# Tuning a minibinder against a tail assembly chaperone

The target was a tail assembly chaperone from Actinomycetes.

Target sequence: MSDNRFRVHVGGDLSGNVVVGANNTVTNAPVRLTAGEADDLAALFARLRAQLGAEDDAARAKVDDLEEAITDGEPDLATMESVRNWFGRRMPRLAASVSELILNPVVTKLVGAAGAGLAAEFTRRFGG

Starting binder: NSFSIRELRRLVRLQMRIADRIARAALRAAGGDEEERERIEEMFDEERRDLRRILRELDALEAQ

Modelled complex:
């Protein structure tokens, strides 16, 4: 971030900047996957990427977004849904593979560990 | 007043929830216009990517 402002572009009544302030020593321990679970998740992404050809750069970028949304901190369900929708529109032959990855038990473990609210939202977006 | 890292993380997560609500409203307004829907999704994907980066930076600061 090149400045101290977080900018979100919203239409309507949400405006403003998030200011990064004072540092506190706080332990925030994200969910830890076992080595086997981490390997399982990595294999799912490798398998998905293996189905992409040399000219599929846009799809590859979407898989990168999906992996980041799942693994970097609390799962970003909106990005996961956006990527699923993108494959449904632009590369439907992989749409089922993307949906299966999202519904994999390792992913649902990460979502459940983040809290009941996120788990309910996950079910609403992907489970039904 | 200044914000603790914990409070900043909460505010960034709140902003992500608000942005998601706005993105869904924008997608409803776009209806079946696939080009506009894709444009909206790309814009909010970029915003969420930025907010995730901020959360990573806050987590790194907590670890120091």
């Amino acid at each position: 971030m090149s400045d101290n402002r977080f900018r979100v572009h919203v239409g309507g009544d949400l405006s403003g900047n998030v200011v990064v302030g004072a540092n506190n020593t706080v332990t925030n321990a994200p969910v830890r996957l076992t080595a086997g679970e981490a390997d399982d998740l990595a294999a799912l992404f490798a398998r998905l990427r293996a189905q992409l050809g040399a000219e599929d750069d846009a799809a590859r970028a979407k898989v990168d977004d999906l992996e980041e949304a799942i693994t970097d901190g609390e799962p970003d369900l909106a990005t996961m849904e956006s990527v699923r929708n993108w494959f449904g529109r632009r590369m439907p032959r992989l749409a089922a593979s993307v949906s299966e990855l999202i519904l994999n038990p390792v992913v649902t473990k990460l979502v459940g560990a983040a809290g009941a609210g996120l788990a309910a939202e996950f079910t609403r977006r992907f489970g039904g | 007043n200044s914000f603790s890292i914990r409070e900043l993380r909460r505010l960034v997560r709140l902003q992500m929830r608000i942005a998601d609500r706005i993105a869904r409203a924008a997608l409803r307004a776009a209806g079946g216009d696939e080009e506009e829907r894709e444009r909206i999704e790309e814009m909010f994907d970029e915003e969420r990517r930025d907010l995730r980066r901020i959360l990573r930076e806050l987590d790194a600061l907590e670890a120091q």

All structures and binding effects here were predicted rather than measured, and they could be mistaken.

## The patch around target W86

In the first trial, the binder carrying E to V at position 38 was predicted to underperform the reference, meaning the best design so far and at this point the starting one. E38, on the binder's second helix, had hydrogen-bonded to target W86, rested against R89 and formed a salt bridge with R90. Valine can supply neither the charge nor the hydrogen bond, which may be why the variant could not be reliably placed on the target.

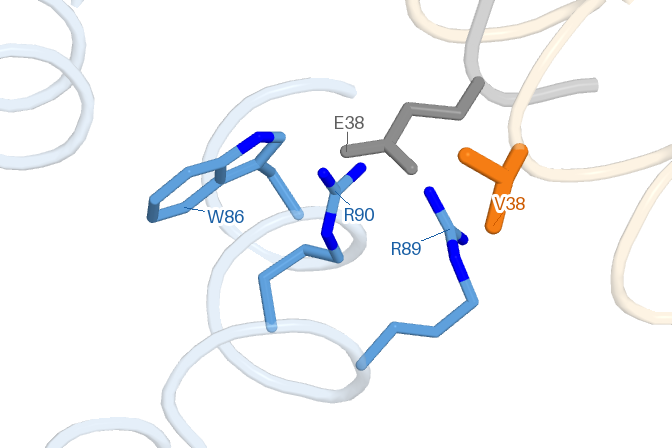
E to V at position 38, with the old side chain in gray, the new one in orange and target W86, R89 and R90 in blue. These views use one predicted model apiece and draw its polar contacts as dashes; the text follows the consensus of the predictions, so the two can differ.

The next trial made E to Y at position 38, and predicted affinity again fell below the reference. No dependable bound arrangement emerged. Tyrosine can form hydrogen bonds and lie against arginine, so the result suggests that this positive patch preferred glutamate's charge or slimmer shape.

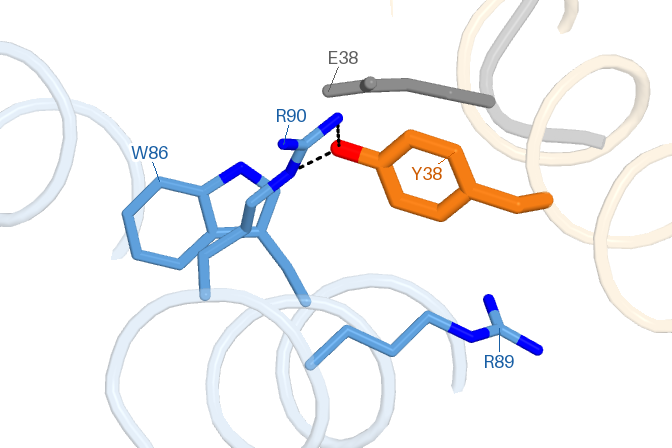
E to Y at position 38, beside target W86, R89 and R90.

## The arginines of the second helix

With R to N at position 48 and R to Q at position 52, the binder was expected to grip more loosely than the reference. Both arginines had formed salt bridges with target D76 and hydrogen bonds with T79, and binder R52 had also paired with target E68. The shorter, neutral amides probably served this acidic surface poorly, though the variant's position was uncertain.

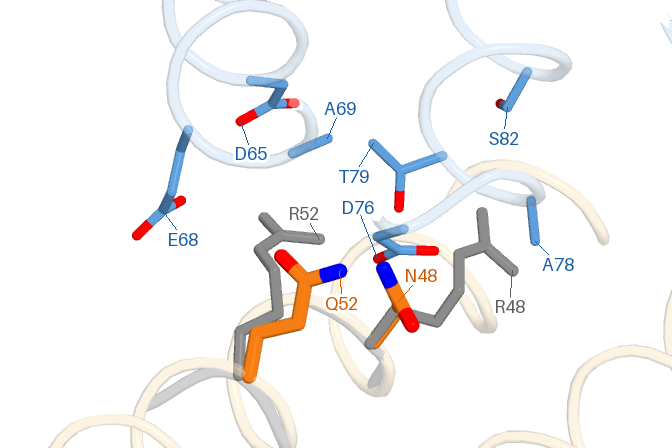
R to N at position 48 and R to Q at position 52, overlaid on the earlier pose near target E68, D76 and T79.

A variant combining I to Y at position 18, R to N at position 48 and I to W at position 54 trailed the reference in predicted binding. Binder I18 had made no lasting contact, R48 had paired with target D76, and binder I54 had leaned on target F6. With no trustworthy complex to inspect, lost charge and added bulk both remained possible causes.

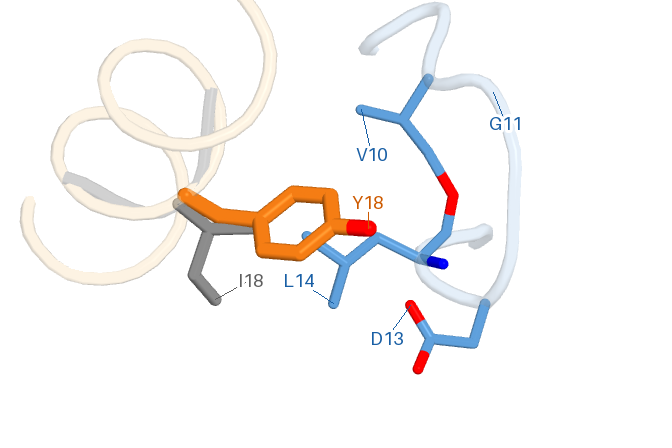
I to Y at position 18, overlaid on the earlier pose near target V10, G11, D13 and L14.

## The margins and the outer salt bridges

The mutation F to Y at position 3 lowered computed affinity relative to the reference. This binder loop residue had no regular partner on the target, yet one added hydroxyl left the binding mode unresolved. The contacts did not explain why.

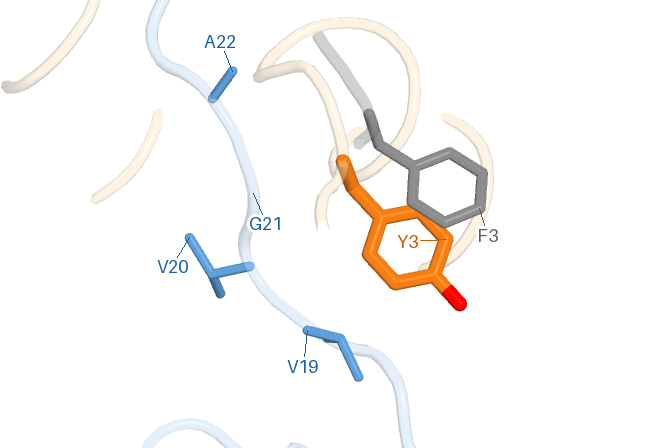
F to Y at position 3, overlaid on the earlier pose near target V19, V20, G21 and A22.

Once E to Q at position 38, L to Y at position 51 and R to K at position 56 were made, the modelled grip was looser than the reference's. Binder L51 had not engaged the target, while R56 had formed salt bridges with target E68 and D72. Lysine keeps that charge with less reach, and glutamine removes the charge that had faced target R90. Any of these mutations could have contributed, and the complex was poorly defined.

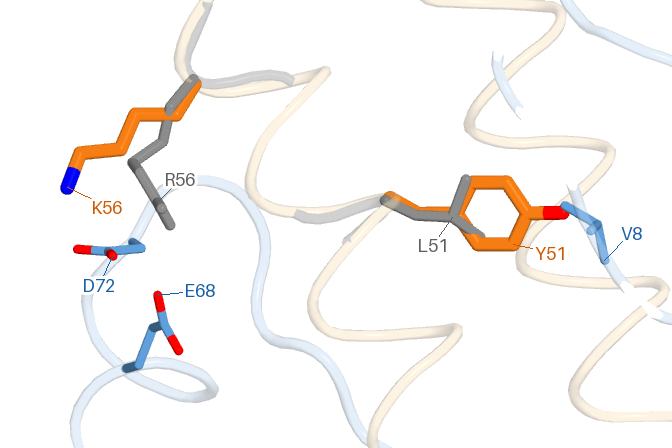
L to Y at position 51 and R to K at position 56, overlaid on the earlier pose near target V8, E68 and D72.

The binder bearing I to L at position 22 was predicted to bind less well than the reference. This first-helix residue had no persistent target contact, and the variant had no clear placement, so the interface offered no explanation. That such mild mutations could unsettle the starting design is a reason to read its other losses cautiously.

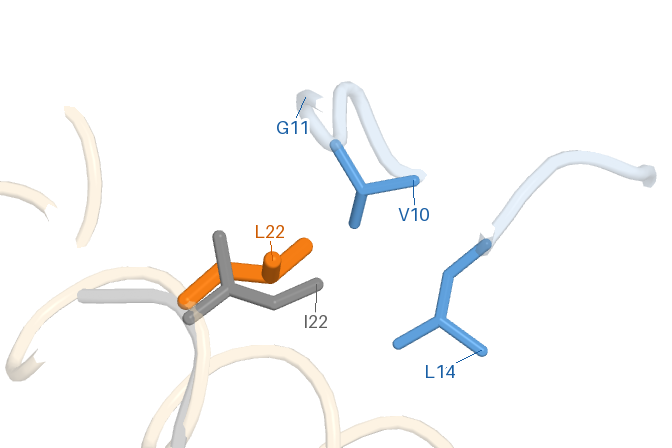
I to L at position 22, overlaid on the earlier pose near target V10, G11 and L14.

Pairing R to Q at position 24 with E to L at position 38 reduced predicted affinity against the reference. Binder R24 had formed a salt bridge with target E121 while sitting near the like charge of R125. The variant could not be positioned with confidence. Every neutral replacement of binder E38 had now accompanied a loss, although this trial did not isolate it.

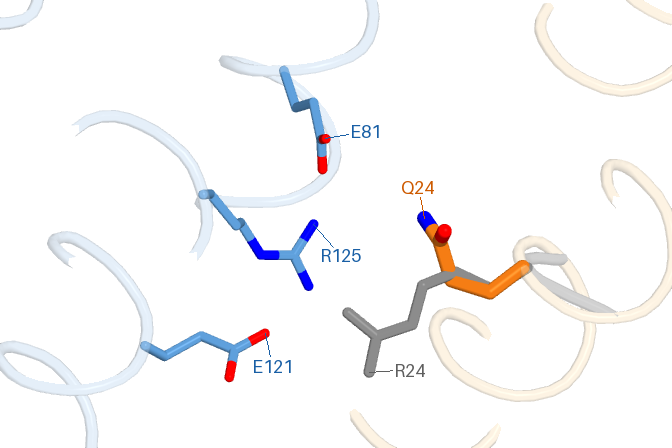
R to Q at position 24, overlaid on the earlier pose near target E81, E121 and R125.

After R to P at position 9 and E to G at position 41, the binder was expected to hold on more weakly than the reference. Binder R9 had no stable partner, but E41 had hydrogen-bonded to target N85 and paired with R89. Proline and glycine both tend to destabilize helices, so the uncertain complex may have reflected a weakened fold as well as lost contacts.

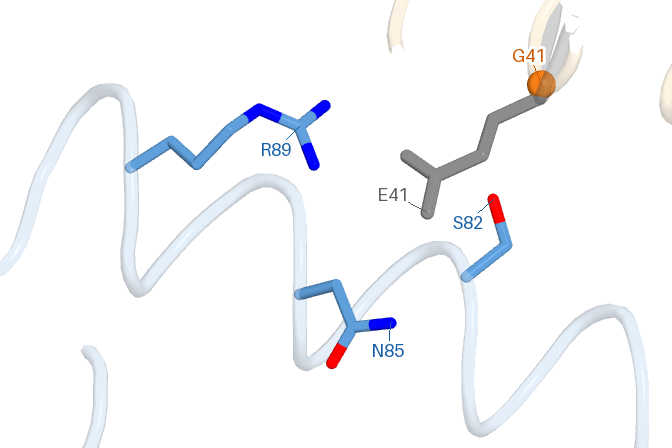
E to G at position 41, overlaid on the earlier pose near target S82, N85 and R89.

## Facing target E81 and S82

The binder carrying F to W at position 3 and A to R at position 23 was predicted to outperform the reference, and it became the new one. Neither original residue had a consistent target contact, nor did W3. Binder R23 reached from the first helix to form a salt bridge with target E81, though near the positive R125. The binder shifted, moving its D20 away from the like charge of target E121 and costing its E41 the links to target N85 and R89. Neither mutation could be credited alone.

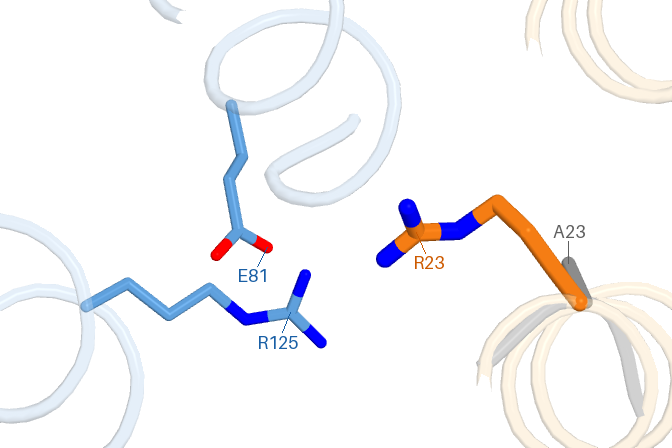
A to R at position 23, with the old binder overlaid on the new pose near target E81 and R125.

Next came D to E at position 45 with R to F at position 48, and computed affinity dropped far below the reference. Binder D45 had paired with target K62 and hydrogen-bonded to S82, while binder R48 had engaged target D76, A78 and T79. Phenylalanine cannot replace arginine's polar bonds, and the longer glutamate may have fitted poorly, but there was no reliable structure to check.

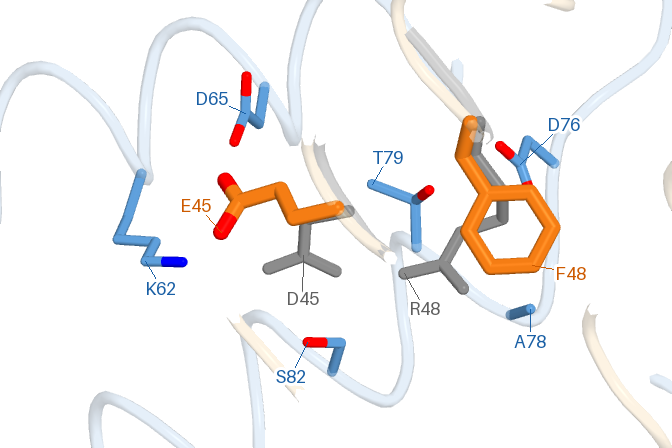
D to E at position 45 and R to F at position 48, overlaid on the earlier pose near target K62, D76, T79 and S82.

## The loop around target D72

With R to Q at position 23, E to D at position 42 and L to R at position 55, the binder was predicted to grip far more tightly than the reference, and all three mutations were carried forward. It now sat differently on the target. Binder Q23 gave up both the attraction to target E81 and the repulsion from R125, while binder D42 kept the salt bridge to target K62. Where binder L55 had found no partner, R55 hydrogen-bonded to the backbone of target D72 and lay against G73. Arginine's reach and hydrogen-bond donors suit an exposed loop backbone, making this a plausible contributor.

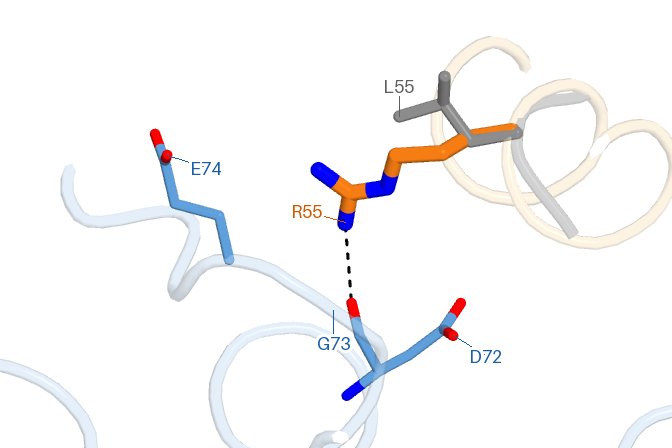
L to R at position 55, with the old binder overlaid on the new pose near target D72, G73 and E74.

A variant with W to F at position 3, D to E at position 42 and R to L at position 55 fell far short of the reference in modelled binding. Binder F3 stayed unengaged and E42 still paired with target K62, but L55 lost hold of the target loop. As the binder shifted, its R52 also lost a salt bridge to target D65. This variant differed from the start only by Q23, so that glutamine alone could not sustain the gain.

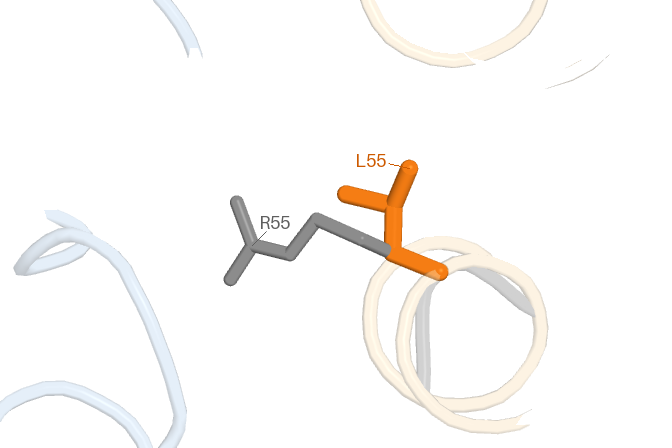
R to L at position 55, with the old binder overlaid on the new pose and no target residue close enough to draw.

Combining E to D at position 34, R to V at position 56 and E to Q at position 57 sharply decreased predicted affinity relative to the reference. Binder position 34 only grazed target R89 either way, and position 57 had no firm contact. Binder V56 merely brushed target D72, where arginine had paired with both E68 and D72. That loss was a likely cause, though the binder also moved: its R53 gained a salt bridge to target E68, and its R52 settled against target D76 while parting from D65.

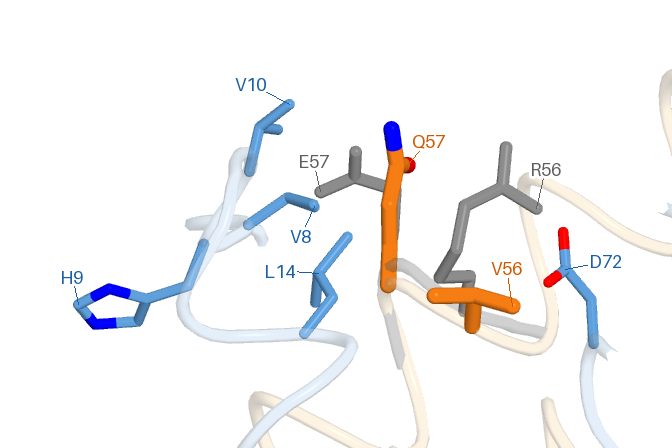
R to V at position 56 and E to Q at position 57, with the old binder overlaid on the new pose near target V8, V10, L14 and D72.

## The middle of the second helix

Once R to P at position 48 and E to R at position 57 were introduced, the expected grip was far looser than the reference's. Binder E57 had no regular contact to lose, whereas R48 had engaged target D76, A78 and T79. Proline removes that charged side chain and can kink a helix, which may explain why no convincing complex appeared.

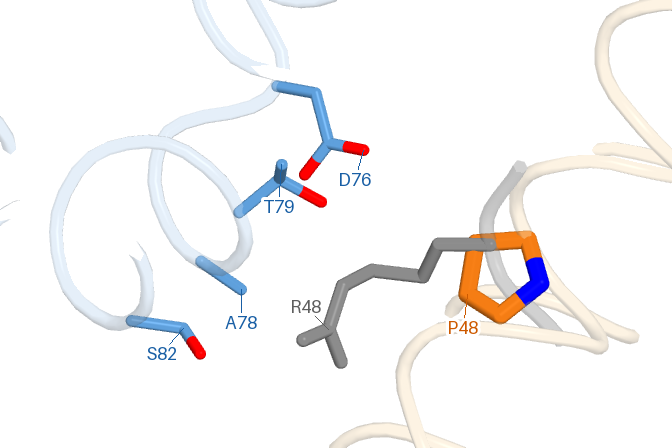
R to P at position 48, overlaid on the earlier pose near target D76, A78, T79 and S82.

The binder carrying E to K at position 41 was predicted to underperform the reference by a wide margin. In this reference, binder E41 touched target S82 and had regained its hydrogen bond to N85 and salt bridge to R89. Lysine lost these contacts and put a positive charge near target R89, and the binder took up a different position. Turning attraction into repulsion was the likely cause.

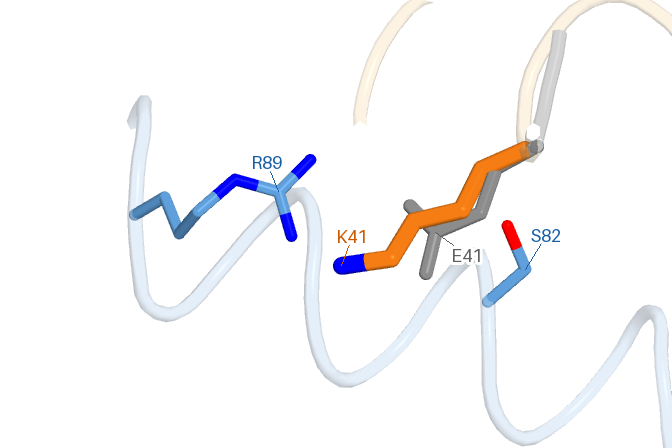
E to K at position 41, with the old binder overlaid on the new pose near target S82 and R89.

The mutation D to I at position 45 raised computed affinity, and this variant became the reference. Binder D45 had paired with target K62 and hydrogen-bonded to S82, but it also sat near the negative D65. Isoleucine nestled against those same target residues without any charge. The binder shifted, and its Q23 gained a hydrogen bond to target S82. Snugger packing and relief from repulsion apparently outweighed the lost polar bonds, which also included those from binder E38, R48 and R52 to target R89, T79 and D65, respectively.

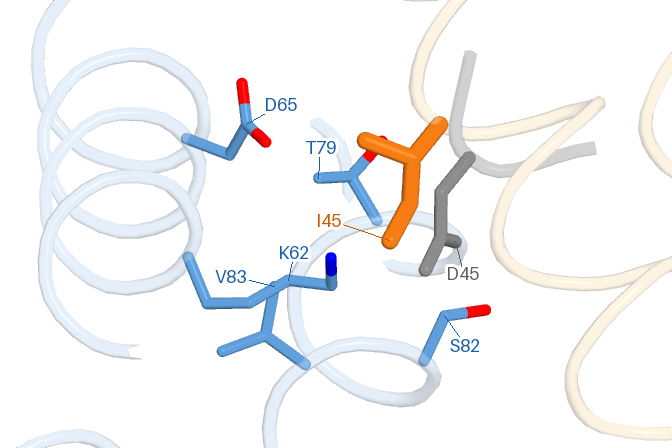
D to I at position 45, among target K62, D65, T79, S82 and V83.

## The first helix

With R to H at position 24, the binder was expected to grip about as tightly as the reference, which was kept. By now binder R24 lacked its salt bridge to target E121 and only sat near the like charge of R125. Histidine made no lasting contact and the binder shifted, so that repulsion seemed to have cost little.

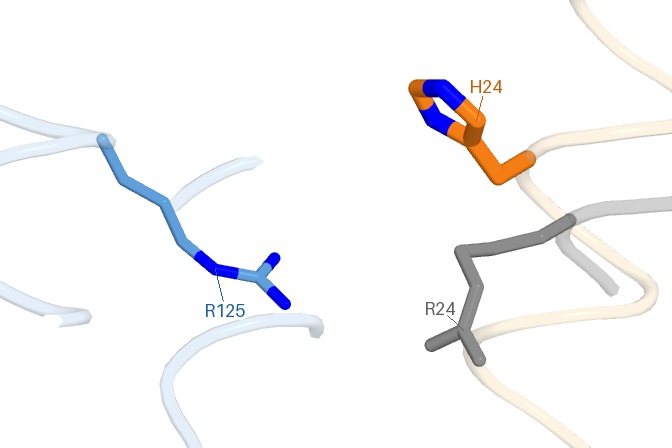
R to H at position 24, near target R125.

The binder bearing Q to R at position 15 and E to V at position 47 roughly matched the reference in predicted binding, and neither mutation was kept. Although the binder shifted, neither position engaged the target consistently before or after, in keeping with the neutral result.

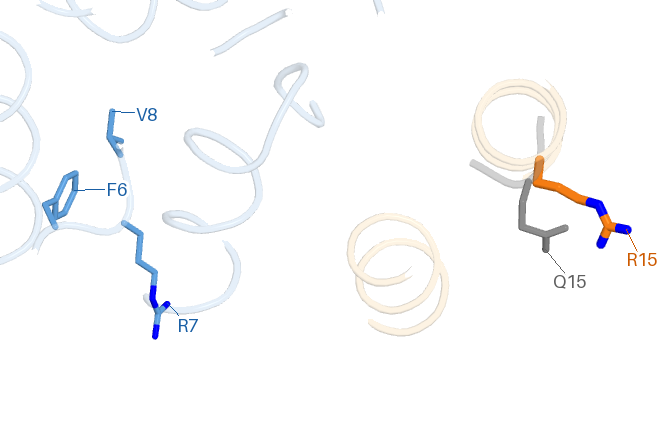
Q to R at position 15, near target F6, R7 and V8.

## The whole interface

The best design overall: NSWSIRELRRLVRLQMRIADRIQRAALRAAGGDEEERERIEDMFIEERRDLRRIRRELDALEAQ

It differed from the start by W3, Q23, D42, I45 and R55, and it was predicted to bind far better, with a confidently modelled interface.

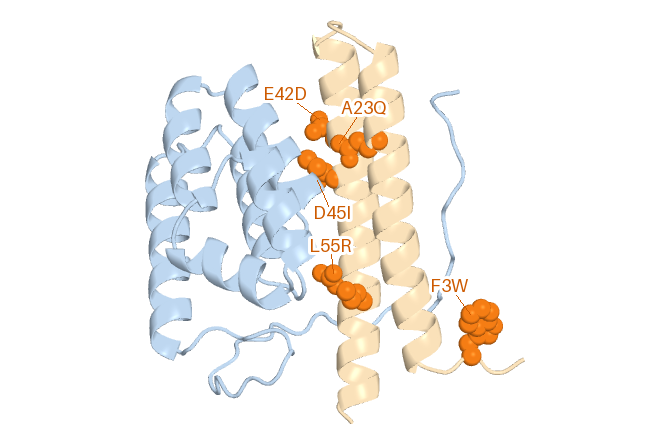
The final complex, with the target in pale blue, the binder in pale orange and side chains that differ from the start as orange spheres.

The predictions favored a second helix whose charges complemented the target's. At one end, that meant acidic binder residues: E38 facing target W86 and R90, E41 facing target N85 and R89, and D42 facing target K62. At the other, it meant arginines: binder R48, R52 and R56 across target E68, D72 and D76, with binder R55 reaching the backbone of target D72 and E74. Between them, where the target's K62 and D65 presented opposite charges, nonpolar isoleucine at binder position 45 was preferred to aspartate.

Binder positions 15, 24 and 47 tolerated the mutations tried on the final design. The predictions disfavored neutral residues at position 38 and a positive charge at position 41. They also argued against replacing the interface arginines of the second helix or putting proline or glycine in the helices, although that evidence came only from combined mutations.